# Editing a nanobody against a bacterial ArsR family transcriptional regulator

Target, the ArsR family transcriptional regulator: MSKEEKIMTLHPQGKAGVNILKRRYDFIKDFFLKIVQEHGTITFEKLGDMAVDQLTESFDGKVLWYIVTVKLDLEVRGIIERIPKTSPHQLRMKN

Starting nanobody, numbered sequentially along the chain: EVQLVESGGGLVQAGGSLRLSCVASGITRPLVFAAWYRQPPGNERDWVATIFGSDTTYADSVKGRFTVSRDNAKNTLYLQMNSLEPEDTATYYCWDARRDIWGQGTLVTVSS

Here is the predicted structure of the unmutated complex.
């Protein structure tokens, strides 16, 4: 049984990430990528708002903290990217 | 447009205190998840302290000397720095985790 399986997230600039339960990472990542793919582009703040609104009742962690943690990881892994010179900060899938 | 502006840096003698401010403009909701980082001259940017809701956490090197706080009415994050040491010399940056944006920094120089 792998319910205590963990993943070390990546952090920008080679800083230490955090070691979190893989099931929580996967849940947040799946949500994150679904929203980015559905919108094409979306501000990070709006994605975070949607996550809090939709996941707070069903997710067994602090949604906003995980959204931020996973976002940094996905950027370092090259799965999502920040659109240059946008304010507010916008995200899209990286090709 | 959302912007963060740090202030309150300067030259201080070892053992002294400074209070840094980070004012956020262009936001409609408070700085609920934010942090302070610092970059010593010629070095990488290091984490100092985080505030998430009412919870605060600190790097080991600053515990007991630095306090992070927030004034939601002024959209301002603070860093109270006491018992400053020459090793605290750095440019201090605030980071708004909610929006993943950084300020431009404020320089703190601690002389022996």
């Amino acid at each position: 049984m792998s319910k205590e399986e963990k993943i070390m997230t990546l952090h920008p600039q080679g800083k230490a990430g955090v070691n979190i339960l893989k099931r929580r990472y996967d849940f947040i990542k799946d949500f994150f990528l679904k929203i980015v793919q559905e919108h094409g582009t979306i501000t990070f703040e709006k994605l975070g708002d949607m996550a809090v609104d939709q996941l707070t009742e069903s997710f067994d962690g602090k949604v906003l903290w995980y959204i931020v943690t996973v976002k940094l990881d996905l950027e370092v892994r090259g799965i999502i990217e920040r659109i240059p010179k946008t304010s507010p900060h916008q995200l899209r899938m990286k090709n | 447009e959302v912007q963060l502006v740090e202030s309150g840096g300067g030259l201080v003698q070892a053992g002294g205190s400074l209070r840094l401010s980070c004012v956020a403009s262009g936001i409609t909701r408070p700085l609920v998840f934010a942090a302070w980082y610092r970059q010593p001259p010629g070095n990488e940017r290091d984490w100092v302290a985080t505030i998430f809701g009412s919870d605060t956490t600190y790097a080991d090197s600053v515990k007991g000397r630095f306090t992070v706080s927030r004034d939601n009415a002024k959209n301002t994050l603070y860093l109270q720095m006491n018992s400053l040491e020459p090793e605290d010399t750095a440019t201090y940056y605030c980071w708004d985790a909610r929006r993943d944006i950084w300020g431009q920094g404020t320089l703190v120089t601690v002389s022996s």

All structures and binding effects here are computed, and it would take experiments to confirm them.

## CDR1 and CDR3

Problem: Would you keep or drop a candidate with R29N in CDR1 and R98Y in CDR3?

Solution: Drop it; predicted binding suffers greatly. Both binder arginines form salt bridges with target D49, and with neutral replacements no reliable binding arrangement emerges. Lost charge pairing is a plausible cause, though neither edit can be blamed alone.

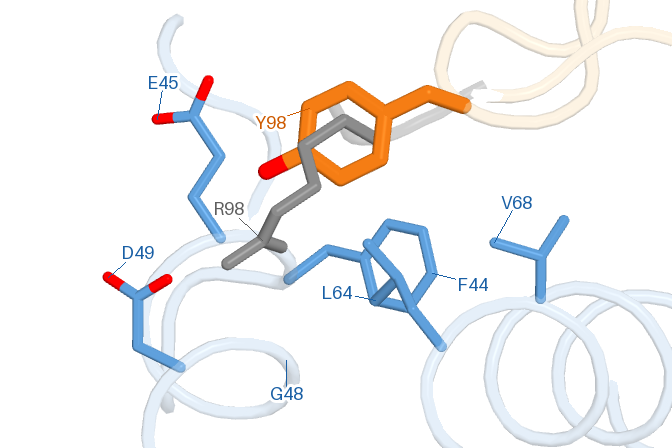
R98Y near target E45, D49 and L64, with the old side chain gray, the new one orange and target residues blue. Only one of the repeated predictions is pictured each time, with dashes for its possible hydrogen bonds; only those that persist from model to model count as bonds in the text.

Problem: Is A97L in CDR3 expected to enhance or reduce affinity?

Solution: It is expected to reduce it sharply. Binder A97 rests against target V68, whereas the leucine candidate has no convincing placement. Leucine's branched shape may fit poorly in this version of the loop.

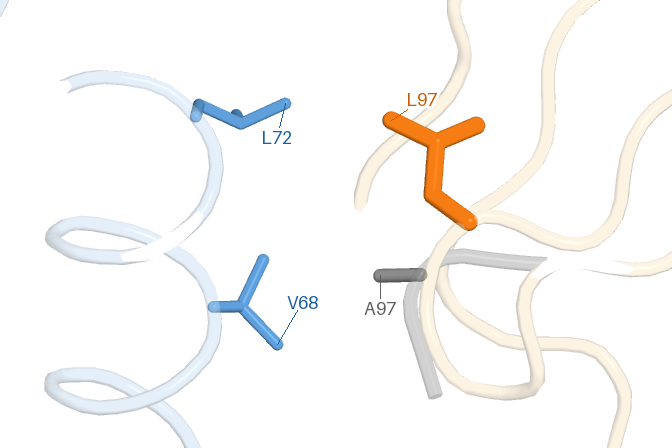
A97L beside target V68 and L72.

## Contacts across the three loops

Problem: How does a candidate with F33L in CDR1, F52Y in CDR2 and D100F in CDR3 stack up against the parent sequence, the best design so far?

Solution: Behind it on predicted binding. Binder L33 retains target L64 and W65 but loses V68. Binder Y52 adds a hydrogen bond to the target L64 backbone, while F100 trades a salt bridge with target K71 for contact with L72. Binder W95 and A97 lose target L72 and V68, respectively, so thinner packing may outweigh the gains.

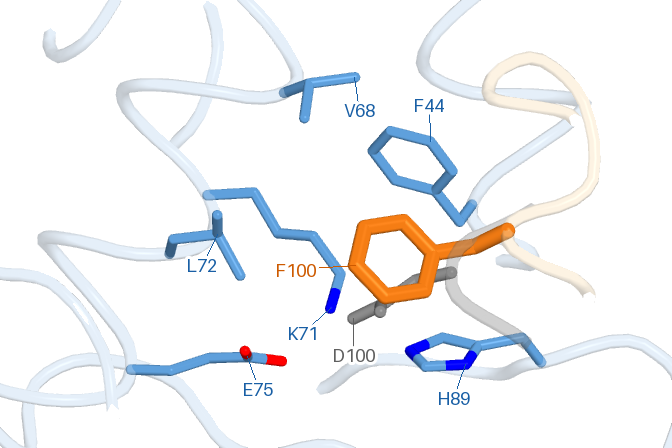
D100F among target F44, K71, L72 and H89.

Problem: Would you expect R29K in CDR1 to destabilise the complex?

Solution: No, it is predicted to stabilise it, and R29K joins the parent sequence. Lysine preserves the positive charge and the salt bridge to target D49, while binder R99 loses a backbone hydrogen bond to target H89. These contacts do not explain the gain.

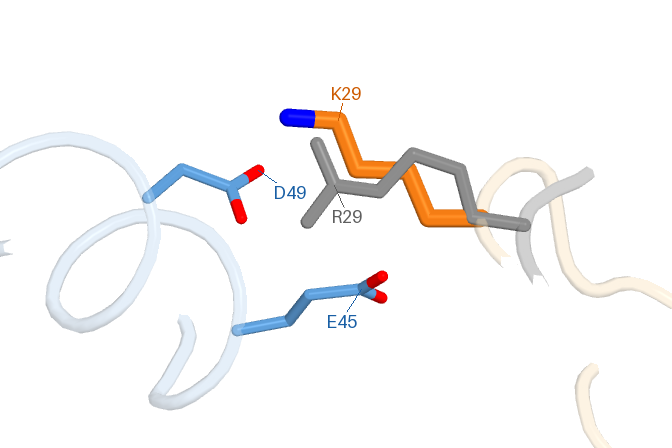
R29K beside target E45 and D49.

Problem: What do F52L in CDR2 and R99H and D100W in CDR3 do to affinity?

Solution: They raise predicted affinity, and all three carry forward. Binder D100 pairs with target K71 and R82 but lies near the like-charged E75. Tryptophan gives up that charge and spreads across target F44, V68, K71, L72 and H89, which may suit this partly hydrophobic patch better. Binder H99 replaces a salt bridge to target E45 with a hydrogen bond, and L52 keeps target K62 and W65 but loses L64. The gain belongs to the combination, and comes despite the loss of binder K29's salt bridge and some packing by W95 and A97.

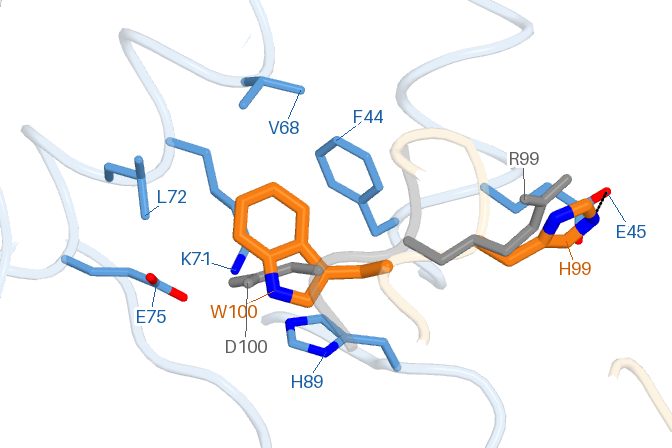
D100W and R99H with target F44, E45, V68, K71, L72 and H89.

Problem: Would you keep or drop D55E in CDR2 combined with R98N and W100I in CDR3?

Solution: Drop it; modelled binding is far weaker, and the nanobody docks differently. Binder position 55 leaves target K62 for target V52. Binder N98 hydrogen-bonds to target E45 and H89 in place of arginine's salt bridges to E45 and D49. Of tryptophan's broad patch, the smaller I100 reaches only target H89.

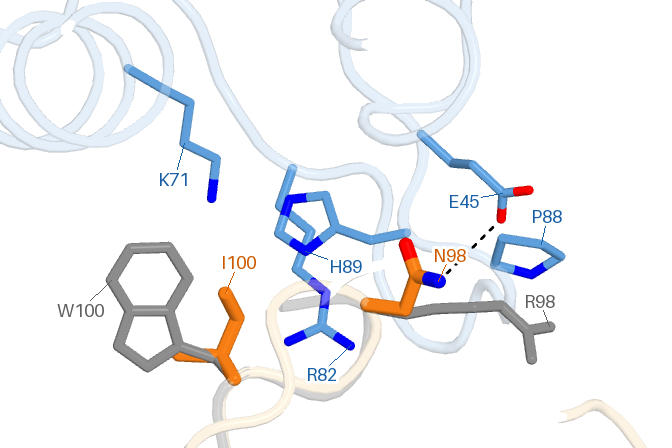
W100I and R98N near target E45, K71 and H89, with the old binder laid onto the new pose.

Problem: Are F33H in CDR1 and L52I and D55F in CDR2 expected to enhance or reduce affinity?

Solution: A large reduction is expected, with no dependable bound structure. In the parent sequence, F33 covers target L64, W65 and V68, L52 touches target K62 and W65, and D55 pairs with that lysine. A more polar ring on a hydrophobic surface and a missing negative charge could both contribute.

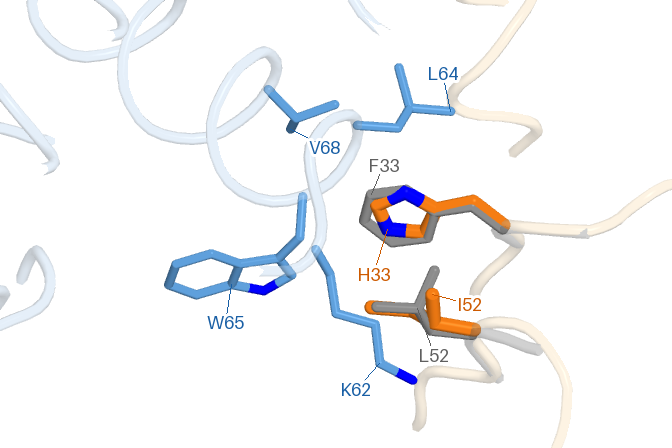
F33H and L52I near target K62, L64, W65 and V68, with the candidate laid onto the earlier pose.

Problem: How does F33G in CDR1 with R98K in CDR3 compare with the parent sequence?

Solution: It falls far behind in predicted binding, and its placement is uncertain. Glycine removes the ring that covers target L64, W65 and V68. Lysine stays positive but may not reproduce arginine's bridges to both target E45 and D49. The two effects cannot be separated.

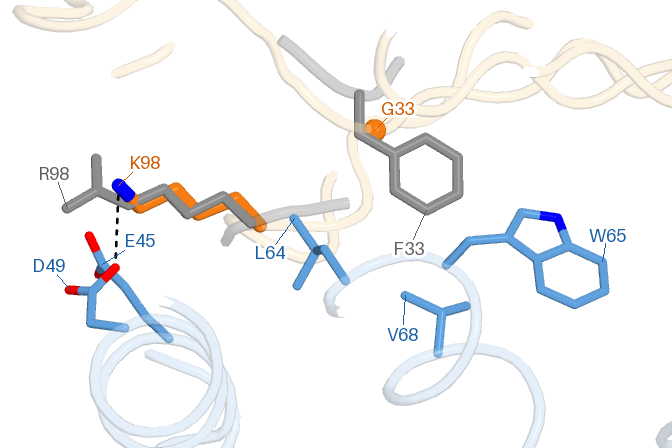
R98K and F33G with target E45, D49, L64, W65 and V68.

Problem: Would you expect F33Y in CDR1 with R98Y and W100Y in CDR3 to destabilise the complex?

Solution: Yes, severe destabilisation is predicted, with no clear docking position. The tyrosines add a hydroxyl by target L64, W65 and V68, remove the charge facing target E45 and D49, and shrink the ring against target F44 and L72. Any of these might be costly.

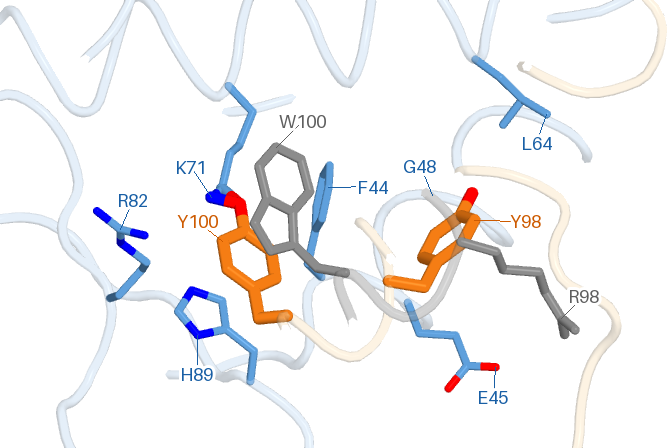
W100Y and R98Y near target F44, E45, K71 and H89.

Problem: What do L52I and D55S, both in CDR2, do to affinity?

Solution: They lower predicted affinity. Binder I52 touches target K62 and W65 just as leucine does, but S55 makes no lasting contact. The missing salt bridge to target K62 is the likelier explanation.

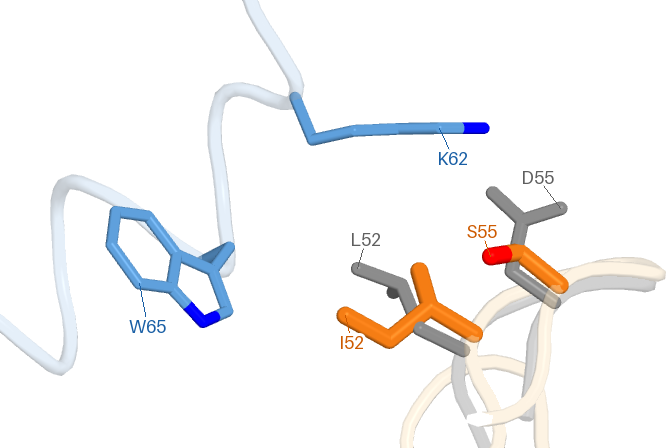
L52I and D55S beside target K62 and W65.

## Around target D49, L64 and V68

Problem: Would you keep or drop P30G in CDR1 with A97F in CDR3?

Solution: Keep it; predicted binding improves, and both edits enter the parent sequence. Binder A97 only grazes target F44 and V68, whereas phenylalanine settles against V68. Binder K29 regains its bridge to target D49 and R98 meets target L64, although framework R45 loses its backbone hydrogen bond to target K15 and binder W95 leaves V68. Neither residue at binder position 30 holds a steady contact. The flat ring may improve packing, or glycine may let CDR1 adjust.

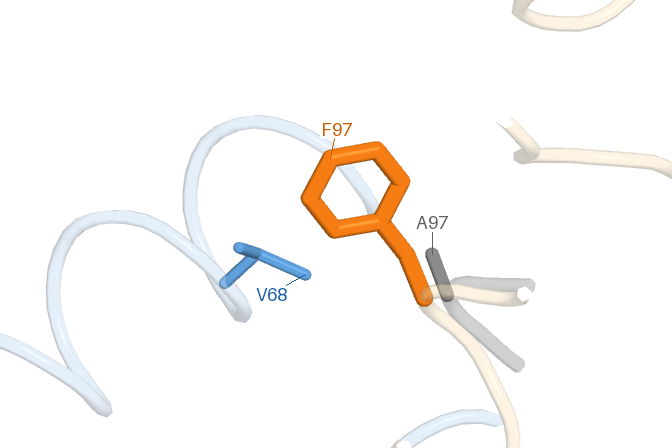
A97F beside target V68.

Problem: Is R98Y alone, in CDR3, expected to enhance or reduce affinity?

Solution: It is expected to reduce it greatly. Binder R98 bridges target E45 and D49 while lying against L64, and the tyrosine candidate cannot be placed reliably. This acidic patch appears to need more than a neutral ring offers.

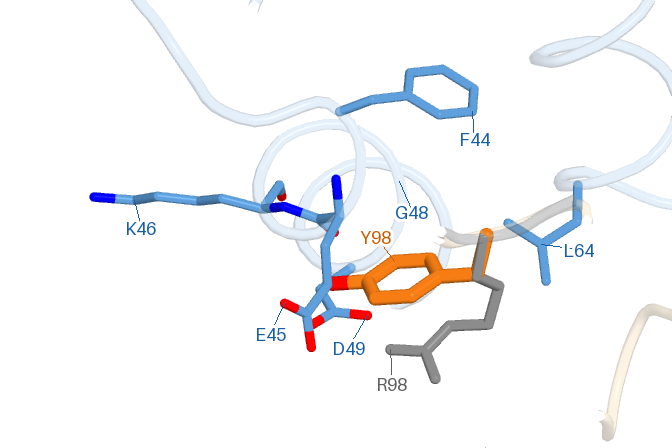
R98Y near target E45, D49 and L64, with the candidate laid onto the earlier pose.

Problem: How does F33W in CDR1 stack up against the parent sequence?

Solution: Far behind it on computed binding. Tryptophan still covers target L64, W65 and V68, but binder L52 loses target K62 and binder R98 loses target L64. The larger ring may push neighbouring contacts apart.

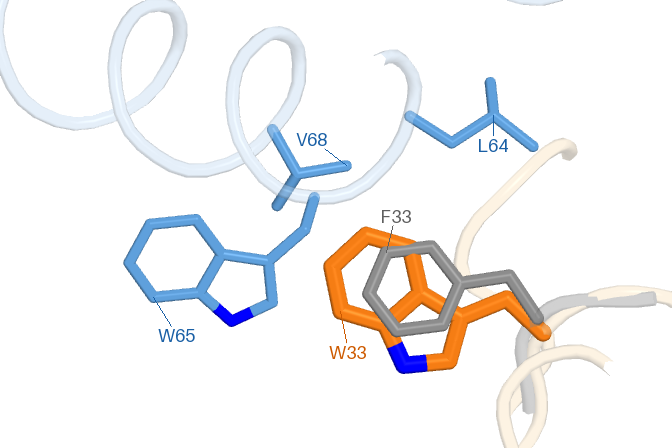
F33W against target L64, W65 and V68.

Problem: Would you expect F97I and R98Y in CDR3 to destabilise the complex?

Solution: Yes, the modelled complex is much less stable, and the nanobody shifts. Binder position 97 moves from target V68 to L72, while Y98 touches target F44, E45 and V68 without arginine's salt bridges. Binder K29 also loses target D49, among other lost contacts. New packing, including binder Y37 on target Q13 and binder W47 on target K15, apparently cannot compensate.

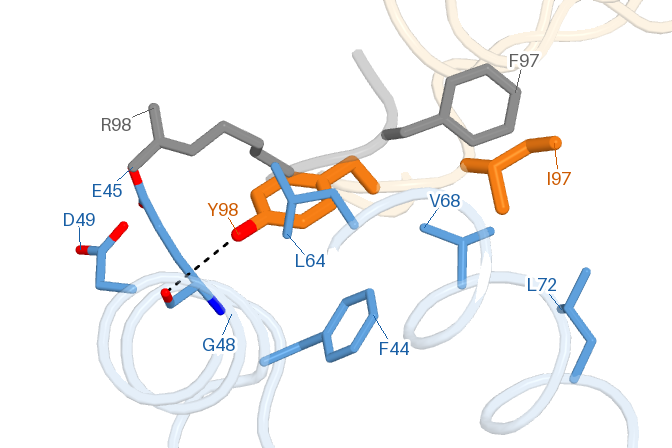
R98Y and F97I with target F44, E45, D49, V68 and L72.

## Around target K62 and E45

Problem: What do L52A and D55I in CDR2 do to affinity?

Solution: Predicted affinity drops steeply, and no trustworthy arrangement appears. Alanine shortens the side chain resting on target K62 and W65, and isoleucine cannot replace aspartate's salt bridge to K62. Both losses may matter.

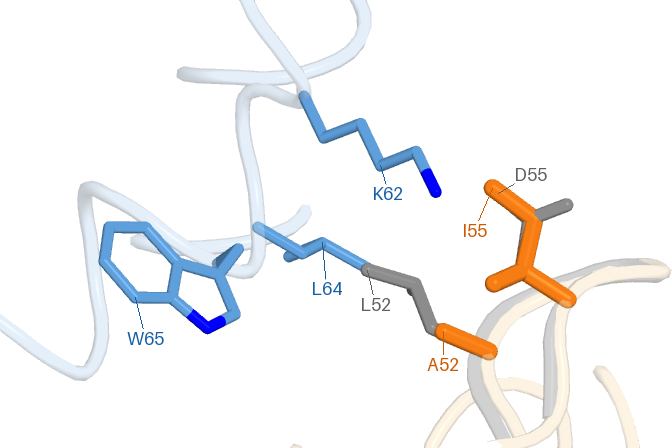
L52A and D55I near target K62, L64 and W65, with the candidate laid onto the earlier pose.

Problem: Would you keep or drop H99K in CDR3?

Solution: Drop it; predicted binding suffers badly. Binder H99 both leans on target E45 and hydrogen-bonds to it, while the lysine candidate has no well-defined placement. Arginine pairs with E45 in earlier designs, so positive charge alone does not explain the loss.

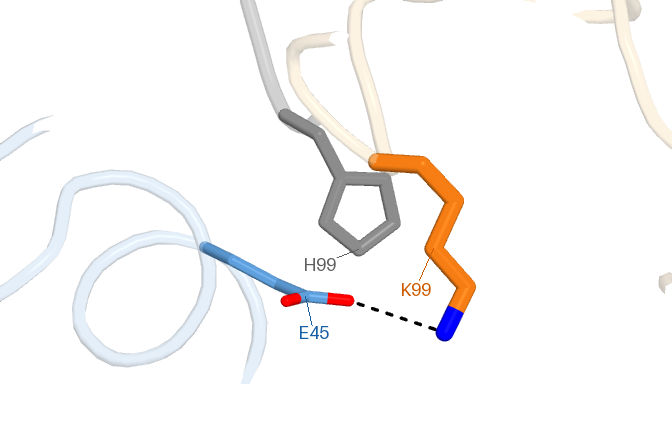
H99K beside target E45.

Problem: Is D55S alone, in CDR2, expected to enhance or reduce affinity?

Solution: A strong reduction is expected, leaving the docking uncertain. Neutral serine cannot form aspartate's salt bridge to target K62, which suggests that this pair helps anchor CDR2. The contacts do not show why the penalty is milder alongside L52I in the earlier parent sequence.

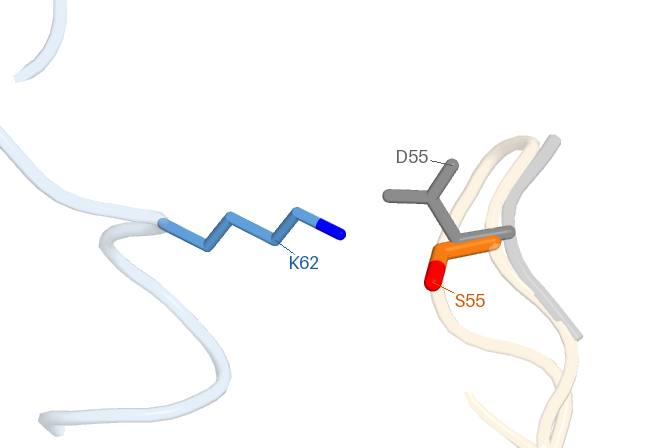
D55S near target K62, with the candidate laid onto the earlier pose.

Problem: How does R98L in CDR3 measure up to the parent sequence?

Solution: It trails far behind in predicted binding, without a credible bound structure. Leucine could mimic arginine's packing against target L64 but cannot pair with E45 or D49, so hydrophobic contact alone seems insufficient.

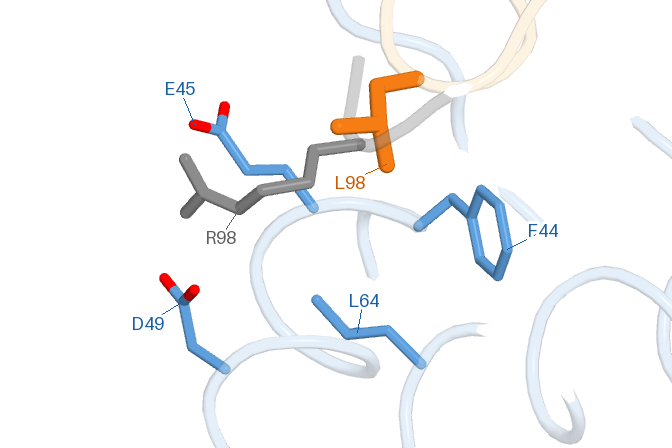
R98L with target F44, E45, D49 and L64.

## The whole interface

The best design carries R29K, P30G, F52L, A97F, R99H and D100W. It is predicted to bind far better than the start, through a confidently modelled interface.

Its sequence: EVQLVESGGGLVQAGGSLRLSCVASGITKGLVFAAWYRQPPGNERDWVATILGSDTTYADSVKGRFTVSRDNAKNTLYLQMNSLEPEDTATYYCWDFRHWIWGQGTLVTVSS

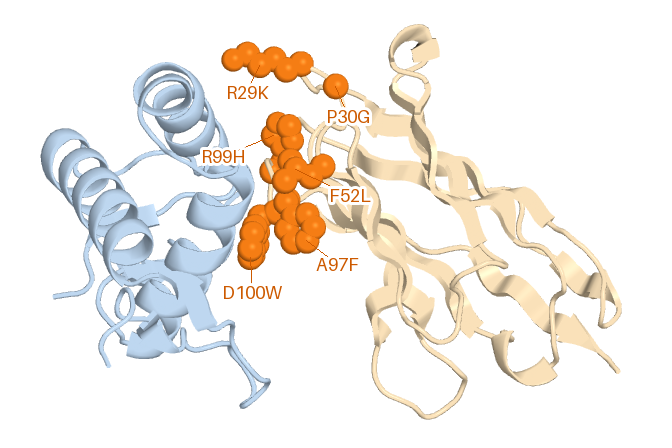
The final complex, with the target pale blue, the binder pale orange and side chains that differ from the start as orange spheres.

The predictions favor hydrophobic packing supported by complementary charges. Binder F33 covers target L64, W65 and V68, binder L52 meets target K62 and W65, and binder F97 rests on target V68. A large aromatic at binder position 100 spans target F44, V68, K71, L72 and H89, though the choices at 52, 97 and 100 are supported only in combinations.

Target E45 and D49 favor arginine at binder position 98, helped by lysine at 29 and hydrogen bonds from binder T28 and H99. Target K62 favors aspartate at binder position 55. The predictions argue against neutralising binder R98 or D55, enlarging F33 to tryptophan, or placing leucine at 97 or lysine at 99.